# Mutating a minibinder against D-ribose pyranase

The target was D-ribose pyranase from Yersinia pseudotuberculosis serotype IB.

Target sequence: MKKGVLLNADISAVISRLGHTDQIVIGDAGLPIPATTTRIDLALTRGVPGFLQVVDVVTQEMQVENAYLAEEIVKNNPQLHEALLVLLTQLEQRQENQIALRYISHEAFKEQTKQSRAVIRSGECSPFANIILGSGVTF

Starting binder: GGGDDDADAEALAMMKKYLKKAKKAAKKLKKSGKNPDYFNEFPNHFWRFLKYRAKLPKDDAEANELLSLFRKLFKKAVRYYQQ

All structures and binding outcomes here were computed predictions, not experimental measurements.

## Candidate 1

The binder mutations were Phe39 to His in helix 2, with Phe74 to Leu and Tyr81 to Lys in helix 3. The original rings covered target Glu71, Val74 and His81. This candidate underperformed the starting design in predicted binding. The replacements made glancing contact at most, suggesting that aromatic packing mattered.

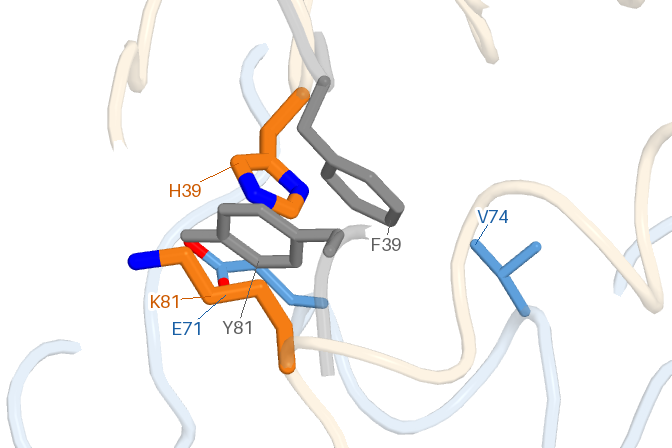
Phe39 to His and Tyr81 to Lys near target Glu71 and Val74, with old side chains gray, new ones orange and target residues blue. Each close-up shows one of several predicted models, with close polar atoms joined by dashes; the description keeps to bonds found in a majority of the models.

## Candidate 2

Asn40 to Val, Phe46 to Glu and Arg71 to Asn replaced, respectively, a hydrogen bond to the target's Tyr103 backbone, packing against its Glu82 and Leu85, and a salt bridge to its Glu82. Modelled binding weakened greatly. No reliable pose emerged, perhaps partly because the binder became more negative opposite that glutamate.

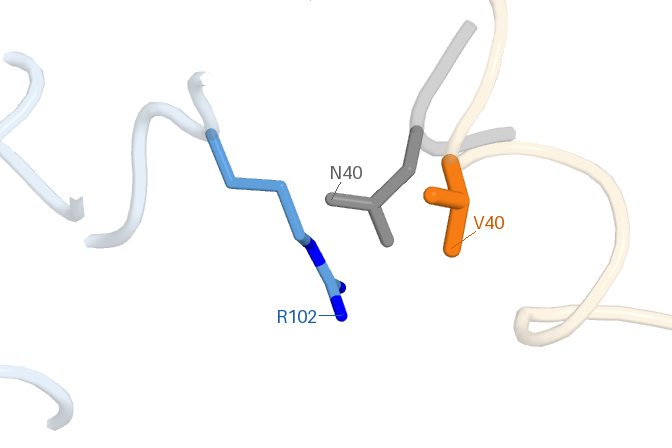
Asn40 to Val near target Arg102, with the old binder overlaid on the new pose.

## Candidate 3

Helix 2 received Asn44 to Leu, Phe46 to Ile and Arg48 to Ile. Asn44 had hydrogen-bonded to the target's Leu101 backbone, Phe46 touched its Glu82 and Leu85, and Arg48 paired with its Glu92. The predicted outcome was a large loss. Leu44 still touched Leu101, but both polar links disappeared and Ile46 only grazed Leu85; any of these could have contributed.

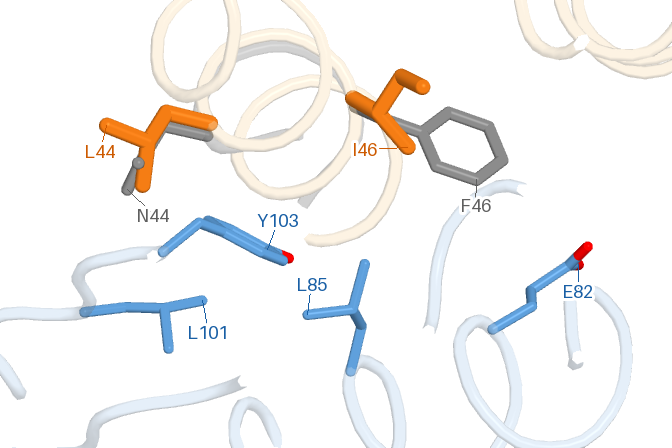
Asn44 to Leu and Phe46 to Ile beside target Glu82, Leu85, Leu101 and Tyr103.

## Candidate 4

Asp37 to Gln, Asn40 to Trp and Tyr81 to Val altered polar partners of target Arg102, Tyr103 and Glu71, respectively. With these mutations, computed affinity fell. Trp40 lay against target Glu71, Val74 and Tyr103, and Val81 against Lys75, apparently without compensating for the lost salt bridge and hydrogen bonds.

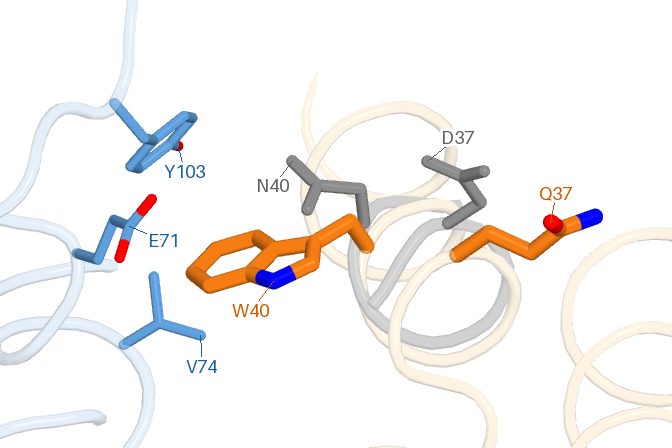
Asn40 to Trp and Asp37 to Gln, overlaid, with target Glu71, Val74 and Tyr103.

## Candidate 5

Arg71 to Lys changed the helix 3 partner of target Glu82. Binding was predicted to be essentially untouched. Lysine kept the salt bridge, so either positive side chain seemed adequate, and the running best retained arginine.

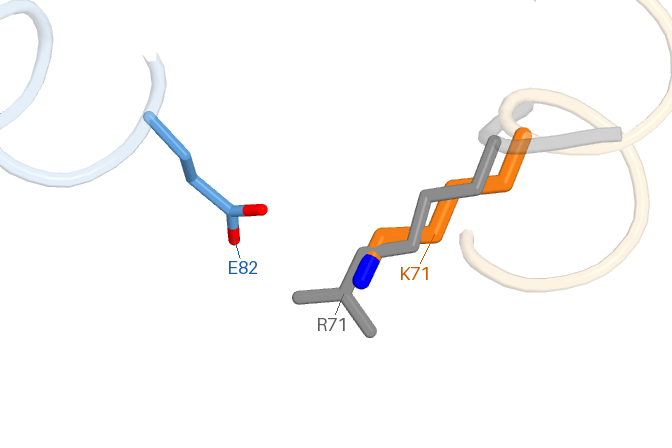
Arg71 to Lys beside target Glu82.

## Candidate 6

Helix 2 took Pro36 to Asn, Asn40 to Gly and Leu50 to His. On the target, the proline had brushed Glu71, the asparagine engaged Arg102 and Tyr103, and the leucine met Leu85. For predicted binding, the combination was highly detrimental. The binder could not be placed confidently; glycine may have loosened the helix, and histidine may have suited the nonpolar contact poorly.

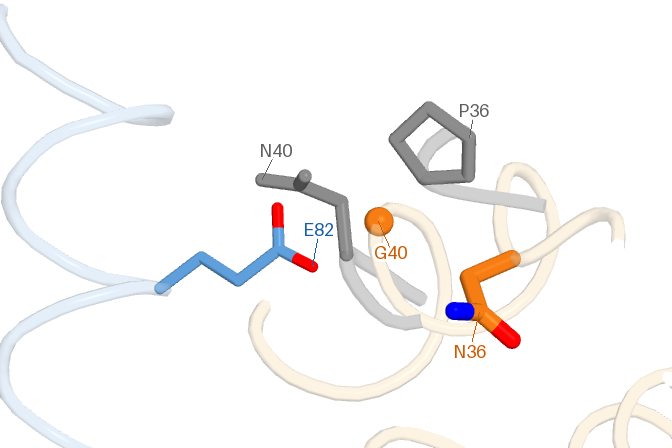
Asn40 to Gly and Pro36 to Asn, overlaid, with target Glu82.

## Candidate 7

This candidate combined Asn44 to Gln, Trp47 to Ala and Arg71 to Tyr. Trp47 had nestled among target Leu85, Leu88, Glu92, Ile99 and Leu101, hydrogen-bonding to Thr89 and the Leu85 backbone; the other two held target Leu101 and Glu82. Predicted binding fell far below the running best. The pose was uncertain, plausibly in part because alanine could not fill the ring's space.

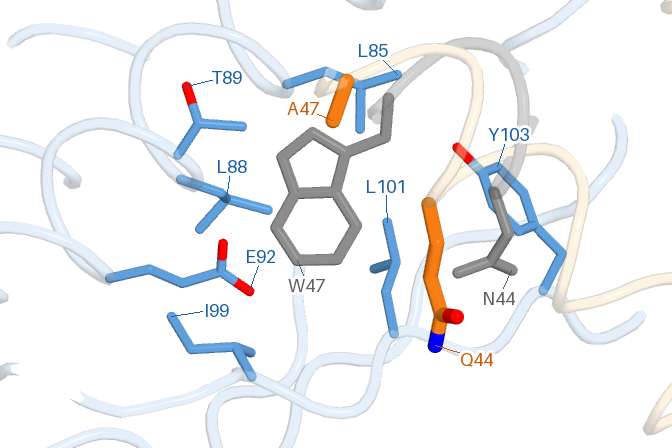
Trp47 to Ala and Asn44 to Gln near target Leu85, Thr89 and Leu101.

## Candidate 8

Arg48 to Gly removed the helix 2 side chain paired with target Glu92. Expected binding weakened slightly. Glycine made no lasting contact, but binder Lys51 took up a salt bridge to Glu92, which probably softened the loss.

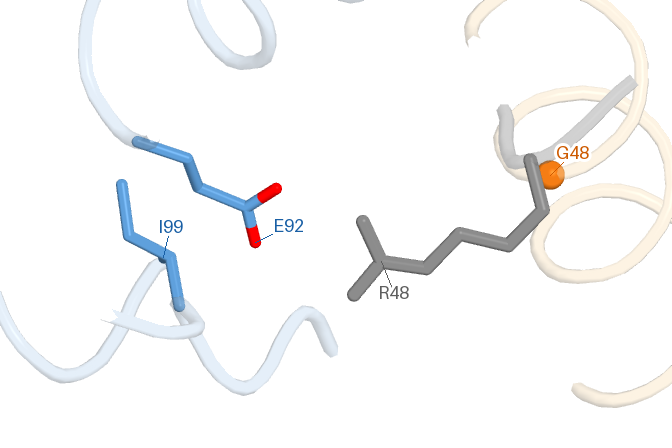
Arg48 to Gly near target Glu92 and Ile99.

## Candidate 9

Phe39 to Lys, Pro43 to Leu and Trp47 to Asn changed residues resting on target Glu71 and Val74, on Tyr103, and on the Leu85 patch, respectively. The computed result was a severe loss of binding. With no dependable pose, contacts could not explain it, though removing two aromatic rings was a plausible cause.

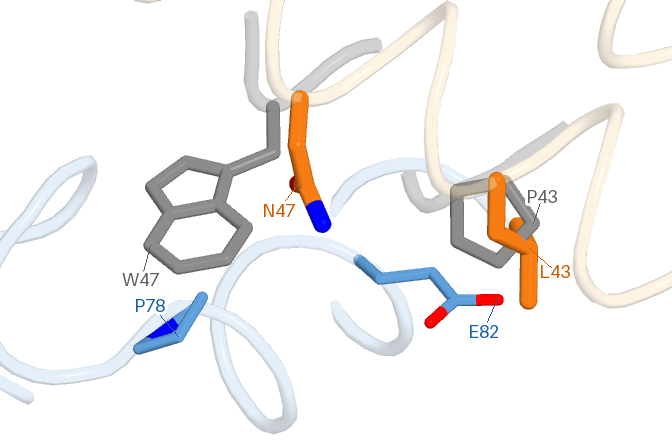
Trp47 to Asn and Pro43 to Leu, overlaid, with target Pro78 and Glu82.

## Candidate 10

Tyr81 to Asn replaced a ring that lay against target Glu71 and hydrogen-bonded to it. With this mutation, predicted affinity dropped. Asparagine scarcely reached Glu71 and was probably too short to do either job.

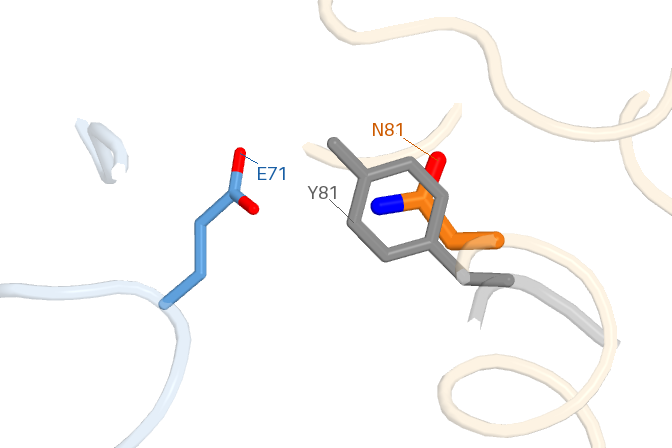
Tyr81 to Asn beside target Glu71.

## Candidate 11

The mutations were Asn40 to Tyr, Trp47 to Arg and, in helix 3, Val78 to Leu. The originals touched target Arg102 and Tyr103, the Leu85 patch, and Val74 and Lys75, respectively. Binding was predicted to be compromised. In a shifted pose, Tyr40 bonded to target Arg102 and Leu78 touched Val74. Arg47 bonded to target Thr89 and Glu92 but lost Leu88, Ile99 and Leu101, hinting that polar links could not replace nonpolar packing.

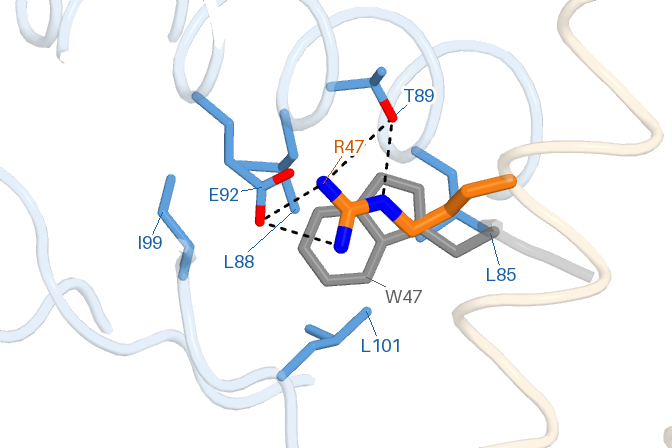
Trp47 to Arg among target Leu85, Leu88, Thr89, Glu92, Ile99 and Leu101.

## Candidate 12

Phe46 to Tyr, Lys51 to Trp and Tyr81 to Lys changed the partners of target Glu82 and Leu85, of Thr89, and of Glu71. For modelled binding, they were strongly detrimental. No trustworthy pose was found, leaving the cause unresolved.

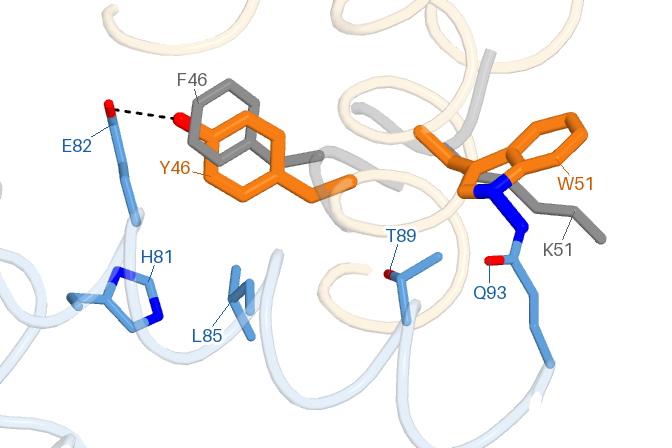
Phe46 to Tyr and Lys51 to Trp near target Glu82, Leu85 and Thr89.

## Candidate 13

Gln82 to Tyr changed a helix 3 residue leaning on target Lys75. The candidate roughly matched the running best in predicted binding and was not kept. Tyrosine leaned on the same lysine, apparently adding little.

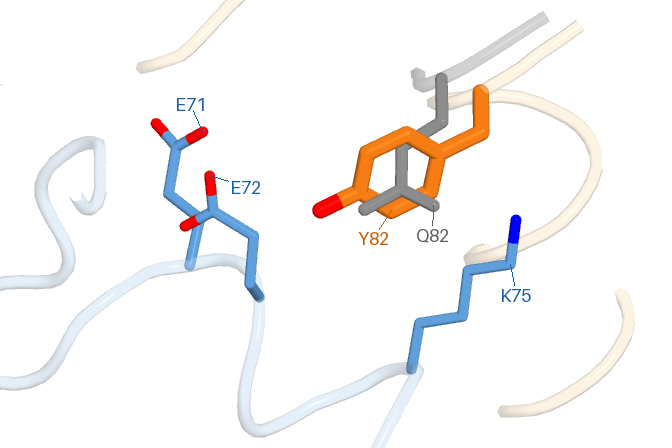
Gln82 to Tyr near target Glu71, Glu72 and Lys75.

## Candidate 14

Tyr81 to Lys, alone this time, replaced the ring against target Glu71. Expected binding weakened sharply. Lysine formed a salt bridge with Glu71, but binder Phe39, Asn40 and Asn44 lost contacts. As with asparagine, the likely problem was the missing ring, which charge pairing did not make up for.

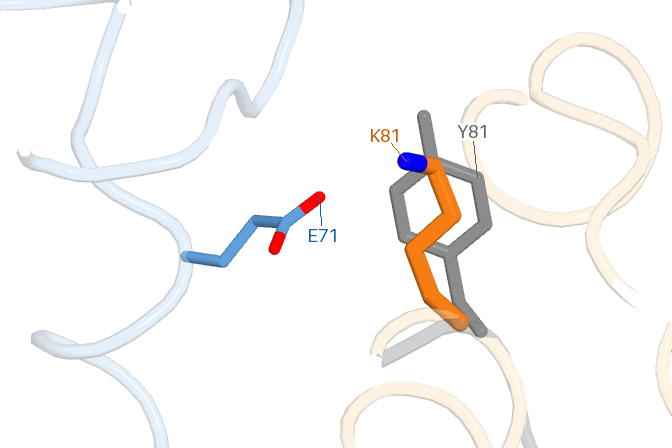
Tyr81 to Lys, overlaid, beside target Glu71.

## Candidate 15

Lys34 to Arg in a loop accompanied Trp47 to Tyr and Ala54 to Val in helix 2. Only Trp47, on the target's Leu85 patch, had made steady contact. The predicted outcome was a slight improvement, and this became the running best. Tyr47 kept much of the packing and hydrogen-bonded to target Glu92, while Val54 reached target Val86. Either might have helped; Arg34 had no stable partner.

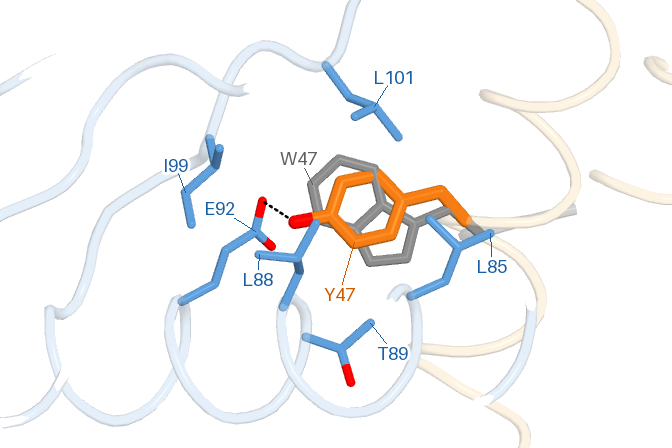
Trp47 to Tyr among target Leu85, Leu88, Thr89, Glu92, Ile99 and Leu101.

## Candidate 16

Lys51 to Phe changed a helix 2 residue resting on target Thr89. With this mutation, computed affinity rose, and it was carried forward. The ring spread across target Thr89, Glu92 and Gln93, probably covering the carbon portions of these polar side chains better than flexible lysine had.

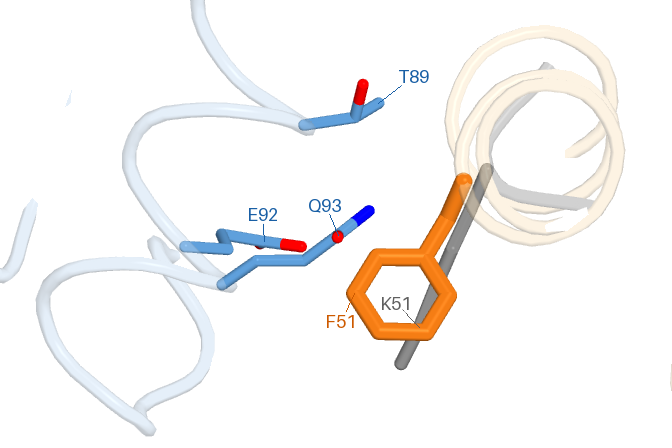
Lys51 to Phe beside target Thr89, Glu92 and Gln93.

## Candidate 17

Pro43 to Leu in helix 2 came with Glu65 to Lys and Gln82 to Phe in helix 3. Pro43 had touched target Tyr103, Gln82 by now only grazed target Lys75, and Glu65 lacked steady contact. Binding was predicted to improve, and all three joined the running best. Leu43 spanned target Val74 and Tyr103, Phe82 covered target Glu71 and Lys75, and Lys65 found no partner. Broader packing probably helped, though no mutation was isolated.

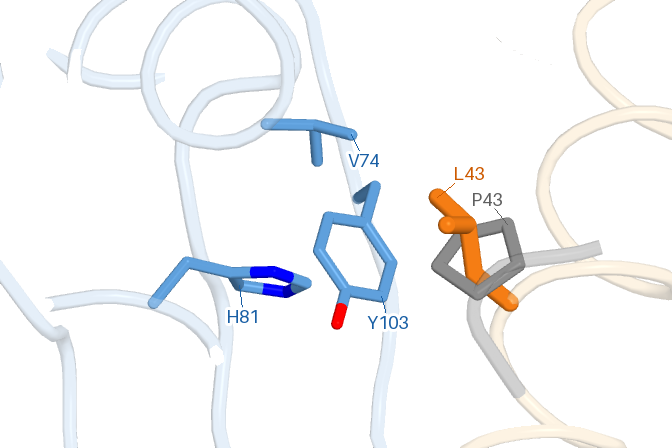
Pro43 to Leu near target Val74, His81 and Tyr103.

## Candidate 18

The binder took Pro36 to Lys, Lys55 to His and Phe74 to Val. The first two had skimmed target Glu71 and Gln93, while the phenylalanine pressed against target Val74 and His81. For predicted binding, the set was about neutral and was not adopted. All three replacements made only light contact, but gains elsewhere, including binder Phe46 against His81, may have offset the lost ring.

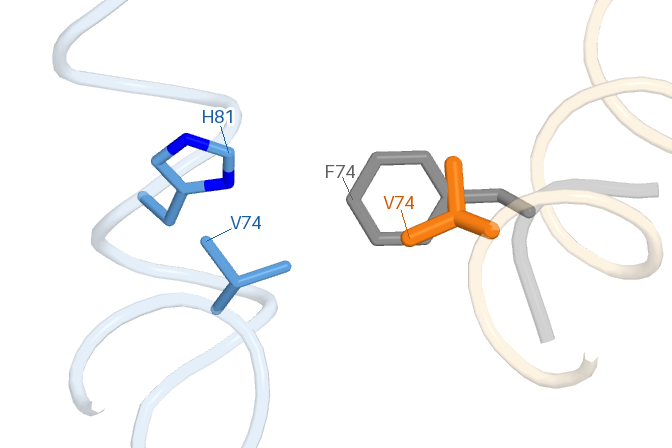
Binder Phe74 to Val beside target Val74 and His81.

## The final design and the target's preferences

Candidate 17 was the overall best, with far better predicted binding than the start and a confidently modelled interface. It carried Lys34 to Arg, Pro43 to Leu, Trp47 to Tyr, Lys51 to Phe, Ala54 to Val, Glu65 to Lys and Gln82 to Phe.

Final binder: GGGDDDADAEALAMMKKYLKKAKKAAKKLKKSGRNPDYFNEFLNHFYRFLFYRVKLPKDDAEANKLLSLFRKLFKKAVRYYFQ

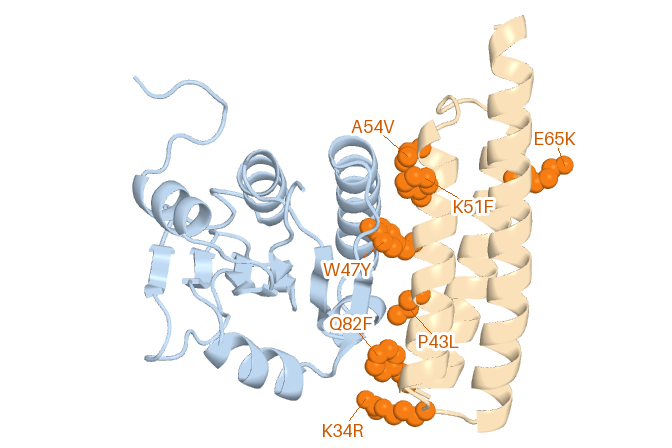
The final complex, with the target pale blue, the binder pale orange and mutated side chains as orange spheres.

On binder helix 2, the predictions favored an aromatic residue at 47 against target Leu85, Leu88 and Leu101, and phenylalanine at 51 across Thr89, Glu92 and Gln93. Nonpolar side chains at binder positions 39, 43, 46 and 50 completed that face. On helix 3, they favored tyrosine at 81 against target Glu71, accompanied in the best design by binder Phe74, Val78 and Phe82.

Polar links framed this packing. Binder Asn40 and Asn44 hydrogen-bonded to the backbone of the target's strand, and arginines at 34, 48 and 71 ended up paired with target Glu71, Glu92 and Glu82, with lysine a comparable option at 71.

The predictions disfavored lysine or asparagine at binder position 81 and, mildly, glycine at 48. They also disfavored nonaromatic residues at 47 and replacements of Phe39, Asn40, Asn44 or Phe46, although those were tried only alongside other mutations.